The target is a DUF4258 domain-containing protein from Campylobacterales.

Target sequence: MKYKLTGHAIDVMTSRGITIEWIERAVESPSFHTSISDFEEHFFKTIEEVSNWCLKVVVNPTSMKIVTAYFDRNMRKKGCKDEN

Starting minibinder sequence: MSLEELKKKLNPSQRRFLERFLEIYEENRRIAKERGLSQDEFEEMMYEEIKREMRDEIKKLPPEEKTPEAEDDFYIIFMPAMSLLEIEERRRSQ

A model of the two together, with the target as the first chain:
């Protein structure tokens, strides 16, 4: 994985039970991703181990760092994909 | 995007956090230069201080906004602000 974990990302991975493997899946093979700005990109991935919940990973592509990660309820309702 | 554009998007709690972050950044950058700290050491200092500031702002939120994910909202603000300041810092160092 080309991104480095921030201290916050490590803390929330621990408290939320999110593994580095799931982070890697999301950033390397996302179900869906979108760029918000030069400093913020969102990656989404269904995680089979957790009932196909939608993992959201927030990245700063300028600093090449993982900012945070959590399971996104809104994207789960949308099937972890961009709705038209 | 500029810091002024970022500030326009913020609610009062987020704006107080950003203002406090800017003060902390300037002081910690001064300390890092004085002591010759690496960028990684500087960033660790920033994270530890910012973590306390986020918790303080979360305590002031209405009960319905005190979710486990509330820190992420502040972190999403912190990271763009940090990147903007680091770009300016590189220019000064040249």
């Amino acid at each position: 994985m080309k991104y480095k974990l921030t201290g916050h990302a490590i803390d929330v991975m621990t408290s939320r039970g999110i593994t580095i493997e799931w982070i890697e899946r999301a950033v390397e093979s996302p179900s869906f991703h979108t760029s918000i700005s030069d400093f913020e990109e969102h990656f989404f991935k269904t995680i089979e181990e957790v009932s196909n919940w939608c993992l959201k990973v927030v990245v700063n592509p300028t600093s090449m760092k993982i900012v945070t990660a959590y399971f996104d309820r809104n994207m789960r309702k949308k099937g972890c994909k961009d709705e038209n | 995007m500029s810091l002024e554009e970022l500030k326009k998007k913020l609610n009062p709690s987020q704006r107080r956090f950003l203002e406090r972050f800017l003060e902390i950044y300037e002081e910690n950058r001064r300390i890092a230069k004085e002591r010759g700290l690496s960028q990684d050491e500087f960033e660790e200092m920033m994270y530890e201080e910012i973590k306390r500031e986020m918790r303080d702002e979360i305590k002031k939120l209405p009960p319905e906004e005190k979710t486990p994910e509330a820190e992420d909202d502040f972190y999403i603000i912190f990271m763009p602000a940090m990147s903007l300041l680091e770009i300016e810092e590189r220019r000064r160092s040249q």

Every structure and outcome here comes from computing and comparing predicted complexes, and none is measured.

Round 1 makes the substitution P80A in helix 4 of the binder, where the proline rests against target F39. The change is predicted to be strongly advantageous, and this design becomes the incumbent, on which further substitutions are made. A80 still touches F39, while binder M1, Y75 and I76 gain contacts with target S37, T6 and T68, respectively. Binder Y47 lets go of target G7 and D11, and binder M79 of target K65. Proline cannot donate a backbone hydrogen bond, so alanine probably allows a more regular helix that sits better on the target.

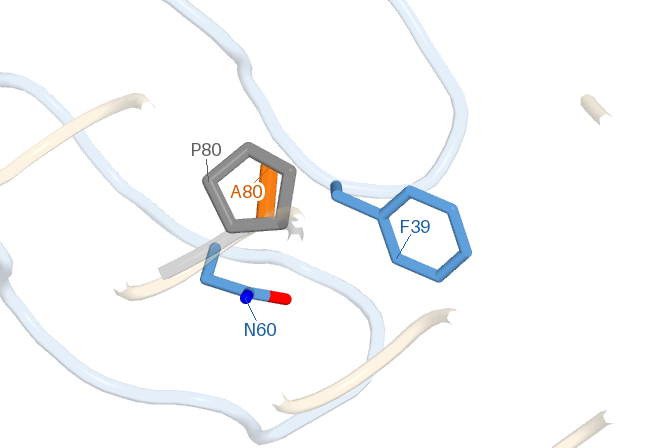
P80A beside target F39 and N60, with the old side chain in gray, the new one in orange and target residues in blue. Dashes in these pictures mark polar contacts in a single prediction; the text goes by what most predictions agree on, which may be fewer bonds.

Round 2 combines K9I in helix 1 with E71L and I76R in helix 4. K9 grazes target I36, E71 lies against target H8, and I76 meets target E40, V58 and T68. Together they are predicted to be severely damaging. The variant cannot be placed reliably on the target, so there are no new contacts to read. A long, charged arginine may fit poorly against the nonpolar V58, but the other substitutions could share the blame.

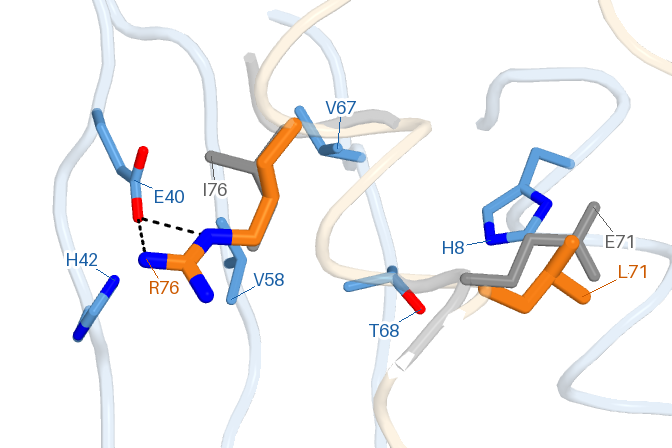
I76R and E71L with target H8, E40, H42, V58, V67 and T68.

Round 3 tests Y47F in helix 3, where the incumbent's tyrosine forms a hydrogen bond with target H8. Removing the hydroxyl is predicted to be damaging. F47 lies against target G7, binder D40 loses its salt bridge to target K65, and binder Y75 leaves target T6 and V67. In this setting, the ring's new contact apparently fails to repay the lost interactions.

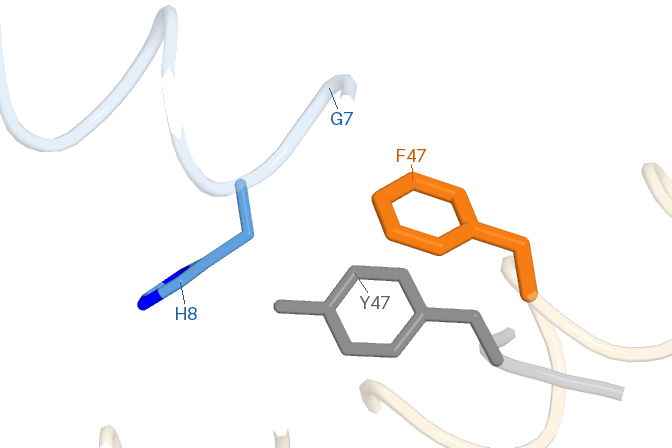
Y47F next to target G7 and H8.

Round 4 pairs Y47F with E53A, also in helix 3, and M79Y in helix 4. Y47 again starts out bonded to target H8, and E53 has no lasting target contact. M79 touches target V67 and shares a backbone hydrogen bond with target N60. The combination is predicted to be advantageous, and all three substitutions pass into the new incumbent. Y79 keeps the methionine's contacts and extends to target T6 and H8. F47 covers target G7 and H8, and binder K51 gains a salt bridge to target D11. The broader side chain at 79 is a plausible source of the gain, although this round does not isolate it.

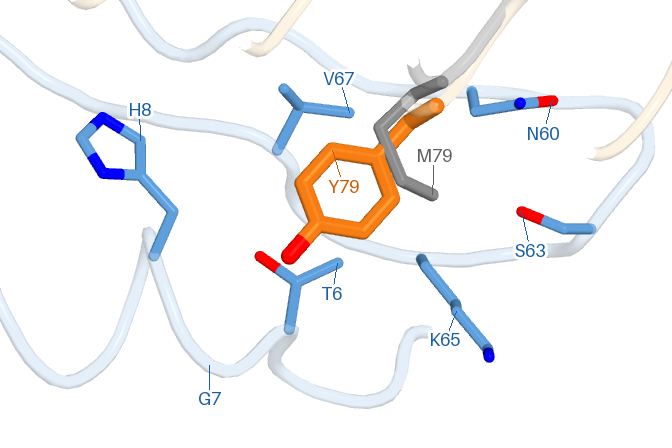
M79Y among target T6, G7, H8, N60, S63, K65 and V67.

Round 5 introduces N11T in a loop, E48N in helix 3 and D73E in helix 4. None of the original residues holds a steady contact with the target. The set is predicted to be tolerated, with no real change, and the incumbent stays. T11 and N48 remain unengaged and the longer E73 only brushes target Y70, which probably explains the lack of effect.

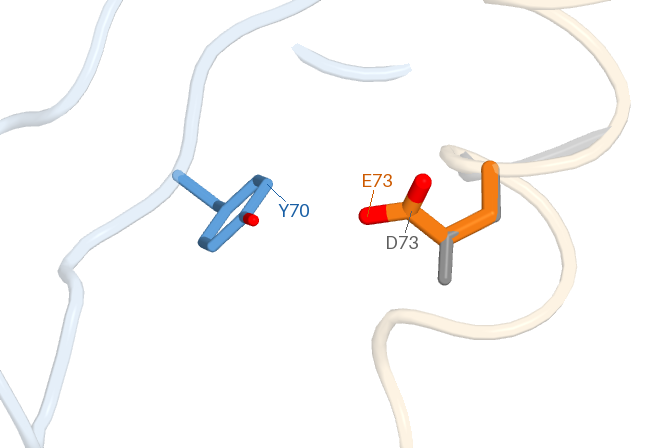
D73E near target Y70.

Round 6 makes E43V and F47T in helix 3 and L84E in helix 4. E43 forms a salt bridge with target K65, F47 covers target G7 and H8, and L84 leans on target F39. This trio is predicted to be damaging. V43 scarcely reaches K65, T47 has no steady partner, and the bridge from binder K51 to target D11 disappears. E84 still meets F39. Losing charge pairs and setting a carboxylate against an aromatic ring could each contribute.

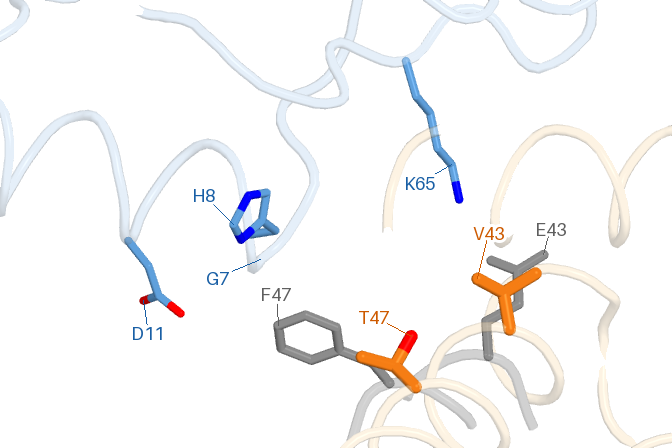
F47T and E43V with target G7, H8, D11 and K65.

Round 7 reverses a charge in helix 3 with K51E, at the lysine that pairs with target D11. The reversal is predicted to be damaging. E51 finds no stable partner, and binder E69 comes off target Y70. The cost may reflect repulsion between E51 and the acidic D11, in addition to any loss from the salt bridge itself.

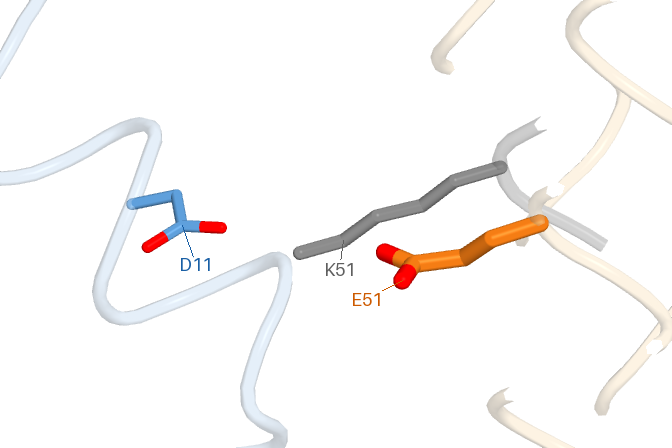
K51E and target D11.

Round 8 brings together K51S, D72Y and L84I. K51 pairs with target D11 and L84 touches target F39. D72, in helix 4, hydrogen-bonds to target H8 and T68, forms a salt bridge with target R16, and lies against target T68 and Y70. The result is predicted to be severely damaging. Y72 rests on R16 and Y70 but makes none of the aspartate's polar bonds. S51 disengages, while I84 stays on F39. Binder E44 and E71 take up H8 and R16, respectively, without rescuing the design. Dismantling the polar network at 72 is a likely cause, though it is not tested alone.

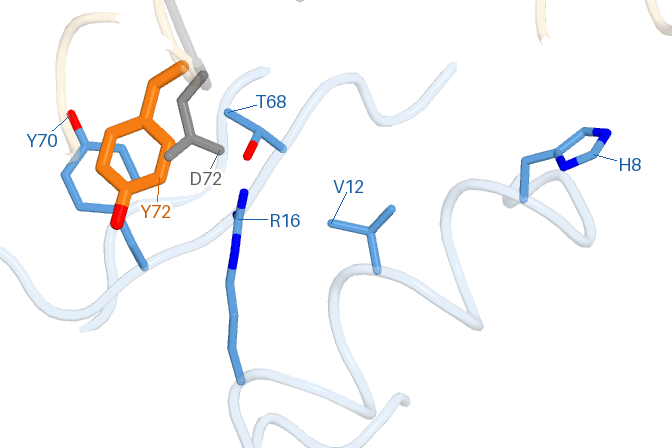
D72Y among target H8, V12, R16, T68 and Y70.

Round 9 tries Y79L, replacing the ring that spans target T6, H8 and V67. This substitution is predicted to be damaging. Leucine retains V67 and the backbone hydrogen bond to target N60 but misses T6 and H8. Contacts also shift elsewhere, with binder E69 and D72 both leaving target Y70. Like the earlier methionine, leucine covers less of this surface, which suggests that the reach of the tyrosine matters more than hydrophobicity alone.

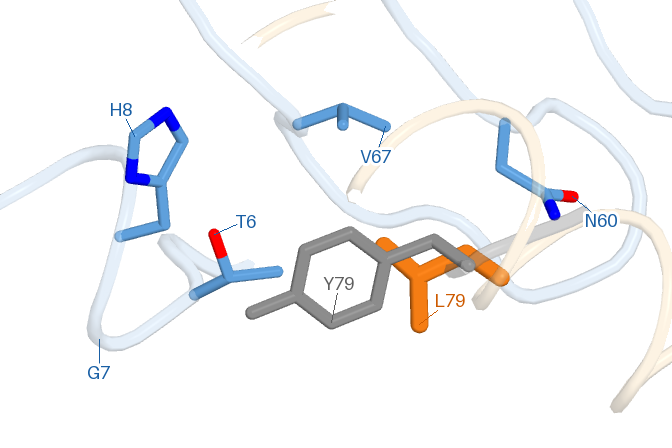
Y79L with target T6, G7, H8, N60 and V67.

Round 10 combines F47A with S83T and L84F in helix 4. F47 lies over target G7 and H8, S83 hydrogen-bonds to target N60, and both S83 and L84 touch target F39. These changes are predicted to be tolerated but bring no gain, so they are not kept. T83 preserves the serine's contacts and adds target T62, and F84 stays on F39. A47 falls out of contact. Binder K51 loses its bridge to target D11, while binder D40 gains one to target K65. Either gains offset losses, or the ring at 47 and the K51 bridge are dispensable.

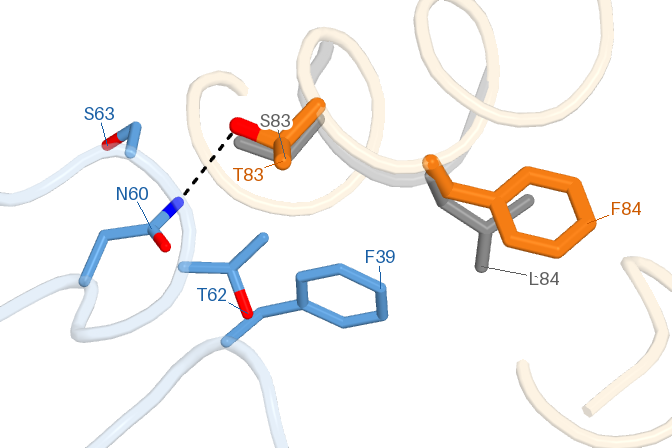
S83T and L84F beside target F39, N60, T62 and S63.

Round 11 applies K51I, S83R and L84M. The lysine pairs with target D11, the serine bonds to target N60, and serine and leucine both meet target F39. The variant is predicted to be severely damaging, and no dependable bound arrangement emerges. Since threonine is accommodated at 83, one possibility is that arginine is too bulky for a site suited to a small hydroxyl side chain, but there are no contacts to confirm this.

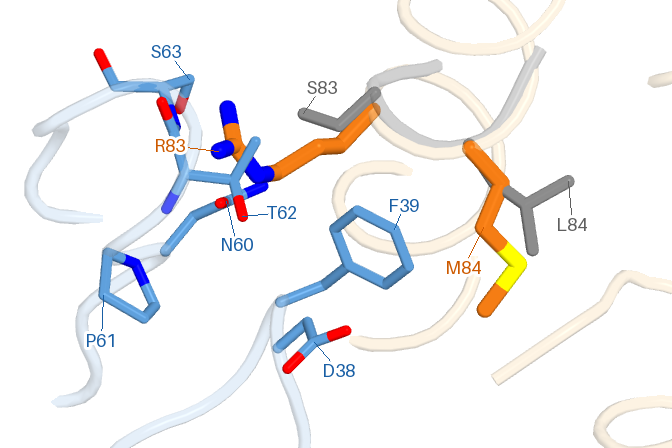
S83R and L84M, overlaid on the incumbent's pose, with target D38, F39, N60, P61, T62 and S63.

Round 12 makes F47L, Y75L and L84Y. F47 touches target G7 and H8, Y75 meets the same histidine from helix 4, and L84 sits on target F39. The combined effect is predicted to be damaging. L75 and Y84 keep their partners, but L47 only skims H8, and the bridge from binder K51 to target D11 again gives way to one from binder D40 to target K65. Removing two aromatic rings around H8 may leave it less well covered, though the contacts do not clearly separate this result from round 10.

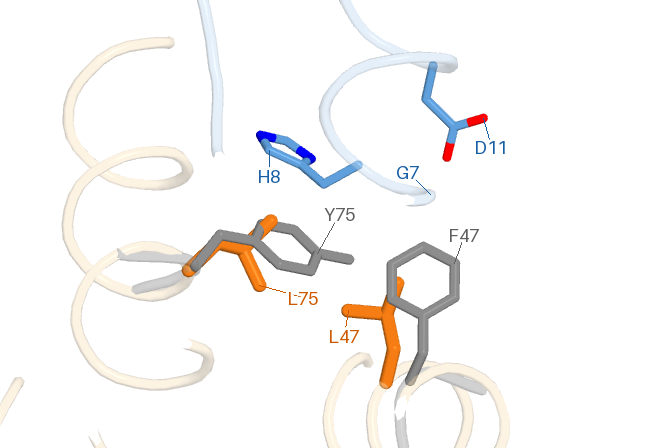
F47L and Y75L near target G7, H8 and D11.

Round 13 alters helix 4 with D72H, I76W and I87D. D72 makes polar bonds to target H8, R16 and T68, I76 lies against target E40 and V58, and I87 touches target F39. The three are predicted to be severely damaging, leaving no trustworthy placement of the binder. Losing the acid beside R16, crowding position 76 and bringing a charge to F39 are all plausible causes that cannot be separated here.

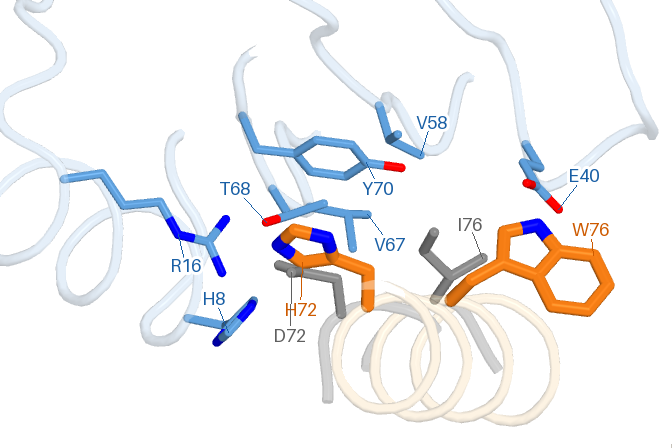
D72H and I76W, overlaid on the incumbent's pose, with target H8, R16, E40, V58, V67, T68 and Y70.

Round 14 tests K59E, at a helix 3 lysine with no persistent target contact. It is predicted to be tolerated, with an essentially neutral effect, and the incumbent stands. E59 is equally unengaged. Unlike K51E, this reversal has no target partner to disturb, which probably accounts for the difference.

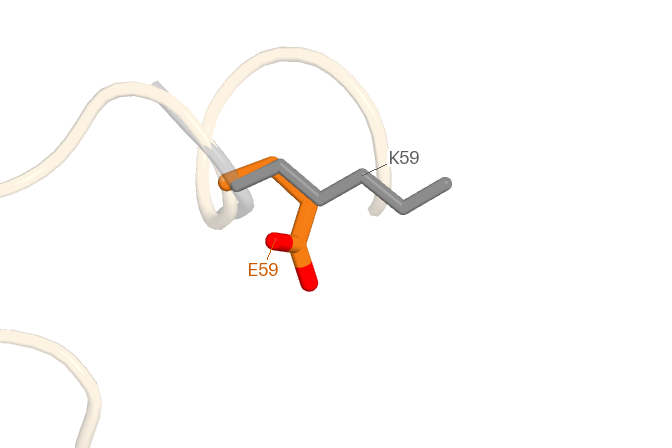
K59E, with no target residue close enough to draw.

Round 15 combines F47M, K51N and D72E. F47 covers target G7 and H8, K51 pairs with target D11, and D72 engages target H8, R16, T68 and Y70. The set is predicted to be tolerated, roughly matching the incumbent without replacing it. E72 reproduces the aspartate's hydrogen bonds and salt bridge. M47 and N51 lose steady contact, while binder D40 and I87 pick up target K65 and T62, respectively. The contrast with round 8 suggests that a carboxylate at 72 matters more than a positive charge at 51.

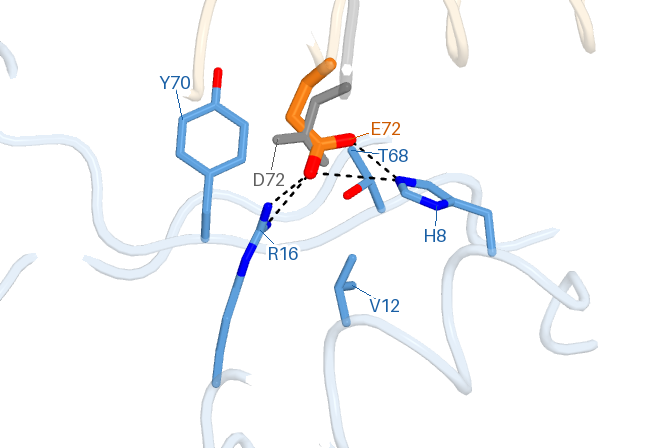
D72E among target H8, V12, R16, T68 and Y70.

Round 16 makes R55A in helix 3, where the arginine has no regular partner on the target. The truncation is predicted to be tolerated, making little difference, and is not carried forward. A55 makes no steady contact either, so the long side chain seems unnecessary for the interface.

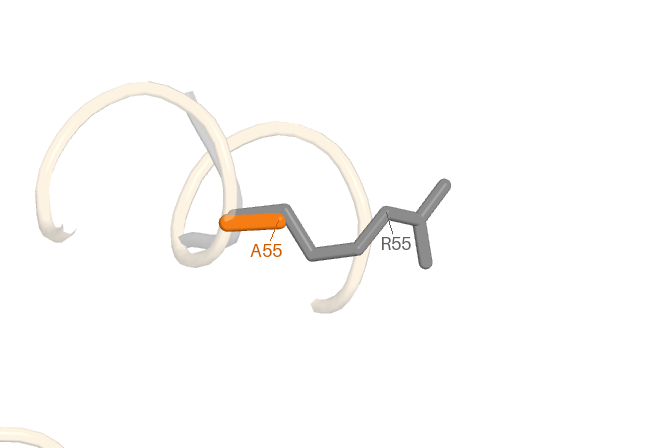
R55A, with no target residue near enough to show.

Round 17 places D73E, I76F and A80K in helix 4. D73 has no stable target contact, I76 touches target E40 and V58, and A80 sits against target F39. This combination is predicted to be severely damaging. E73 stays unengaged, F76 meets target V58, V67 and T68, and K80 keeps F39 while forming a salt bridge with E40. However, binder Y79 loses its backbone hydrogen bond to target N60, and binder E69 and D72 leave target Y70. The larger side chains may lever the helix out of position, so that attractive local contacts come at the expense of the overall fit.

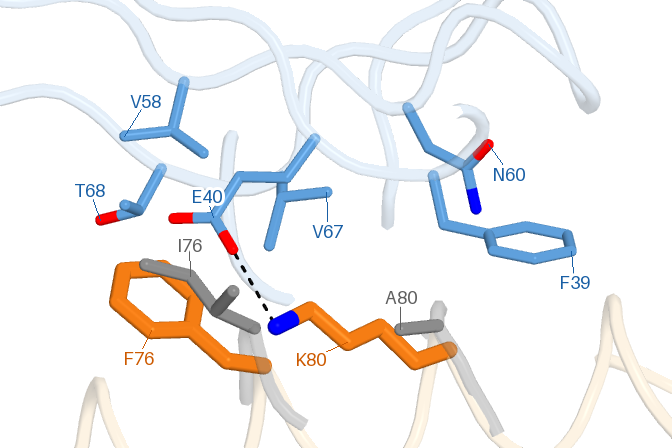
I76F and A80K with target F39, E40, V58, N60, V67 and T68.

The best design overall is the incumbent from round 4. It carries Y47F, E53A, M79Y and P80A, and its predicted interface is confident and far better than that of the starting design.

Final sequence: MSLEELKKKLNPSQRRFLERFLEIYEENRRIAKERGLSQDEFEEMMFEEIKRAMRDEIKKLPPEEKTPEAEDDFYIIFYAAMSLLEIEERRRSQ

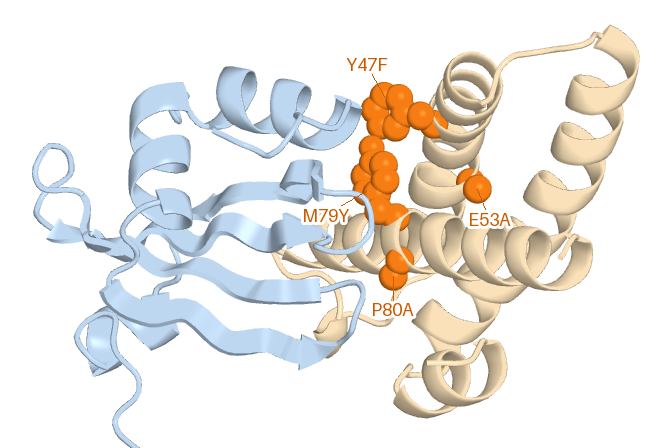
The whole final complex, with the target in pale blue, the binder in pale orange and side chains that differ from the start as orange spheres.

For this target, the predictions favor a binder whose helix 4 lies closely along the surface and carries most of the interface. The clearest preferences, each supported by a single substitution, are alanine over proline at 80, against target F39, and tyrosine over leucine at 79, across target T6, H8 and V67. Combined substitutions suggest an acid, aspartate or glutamate, at 72 to engage target H8, R16 and T68, and serine or threonine at 83 to bond with target N60. They also point to a moderate aliphatic side chain at 76, hydrophobic residues at 84 and 87 around target F39, and possibly an aromatic ring at 75 beside target H8.

Helix 3 appears to play a supporting part. Binder E43 pairs with target K65, while the contacts of binder F47 and K51 can be given up in some combinations, and positions 55 and 59 accept the changes tried. The predictions argue against an acid at 51 facing target D11 and, less directly, against removing the carboxylate at 72, putting bulky or long charged residues at 76, 80 or 83, or placing acids against target F39.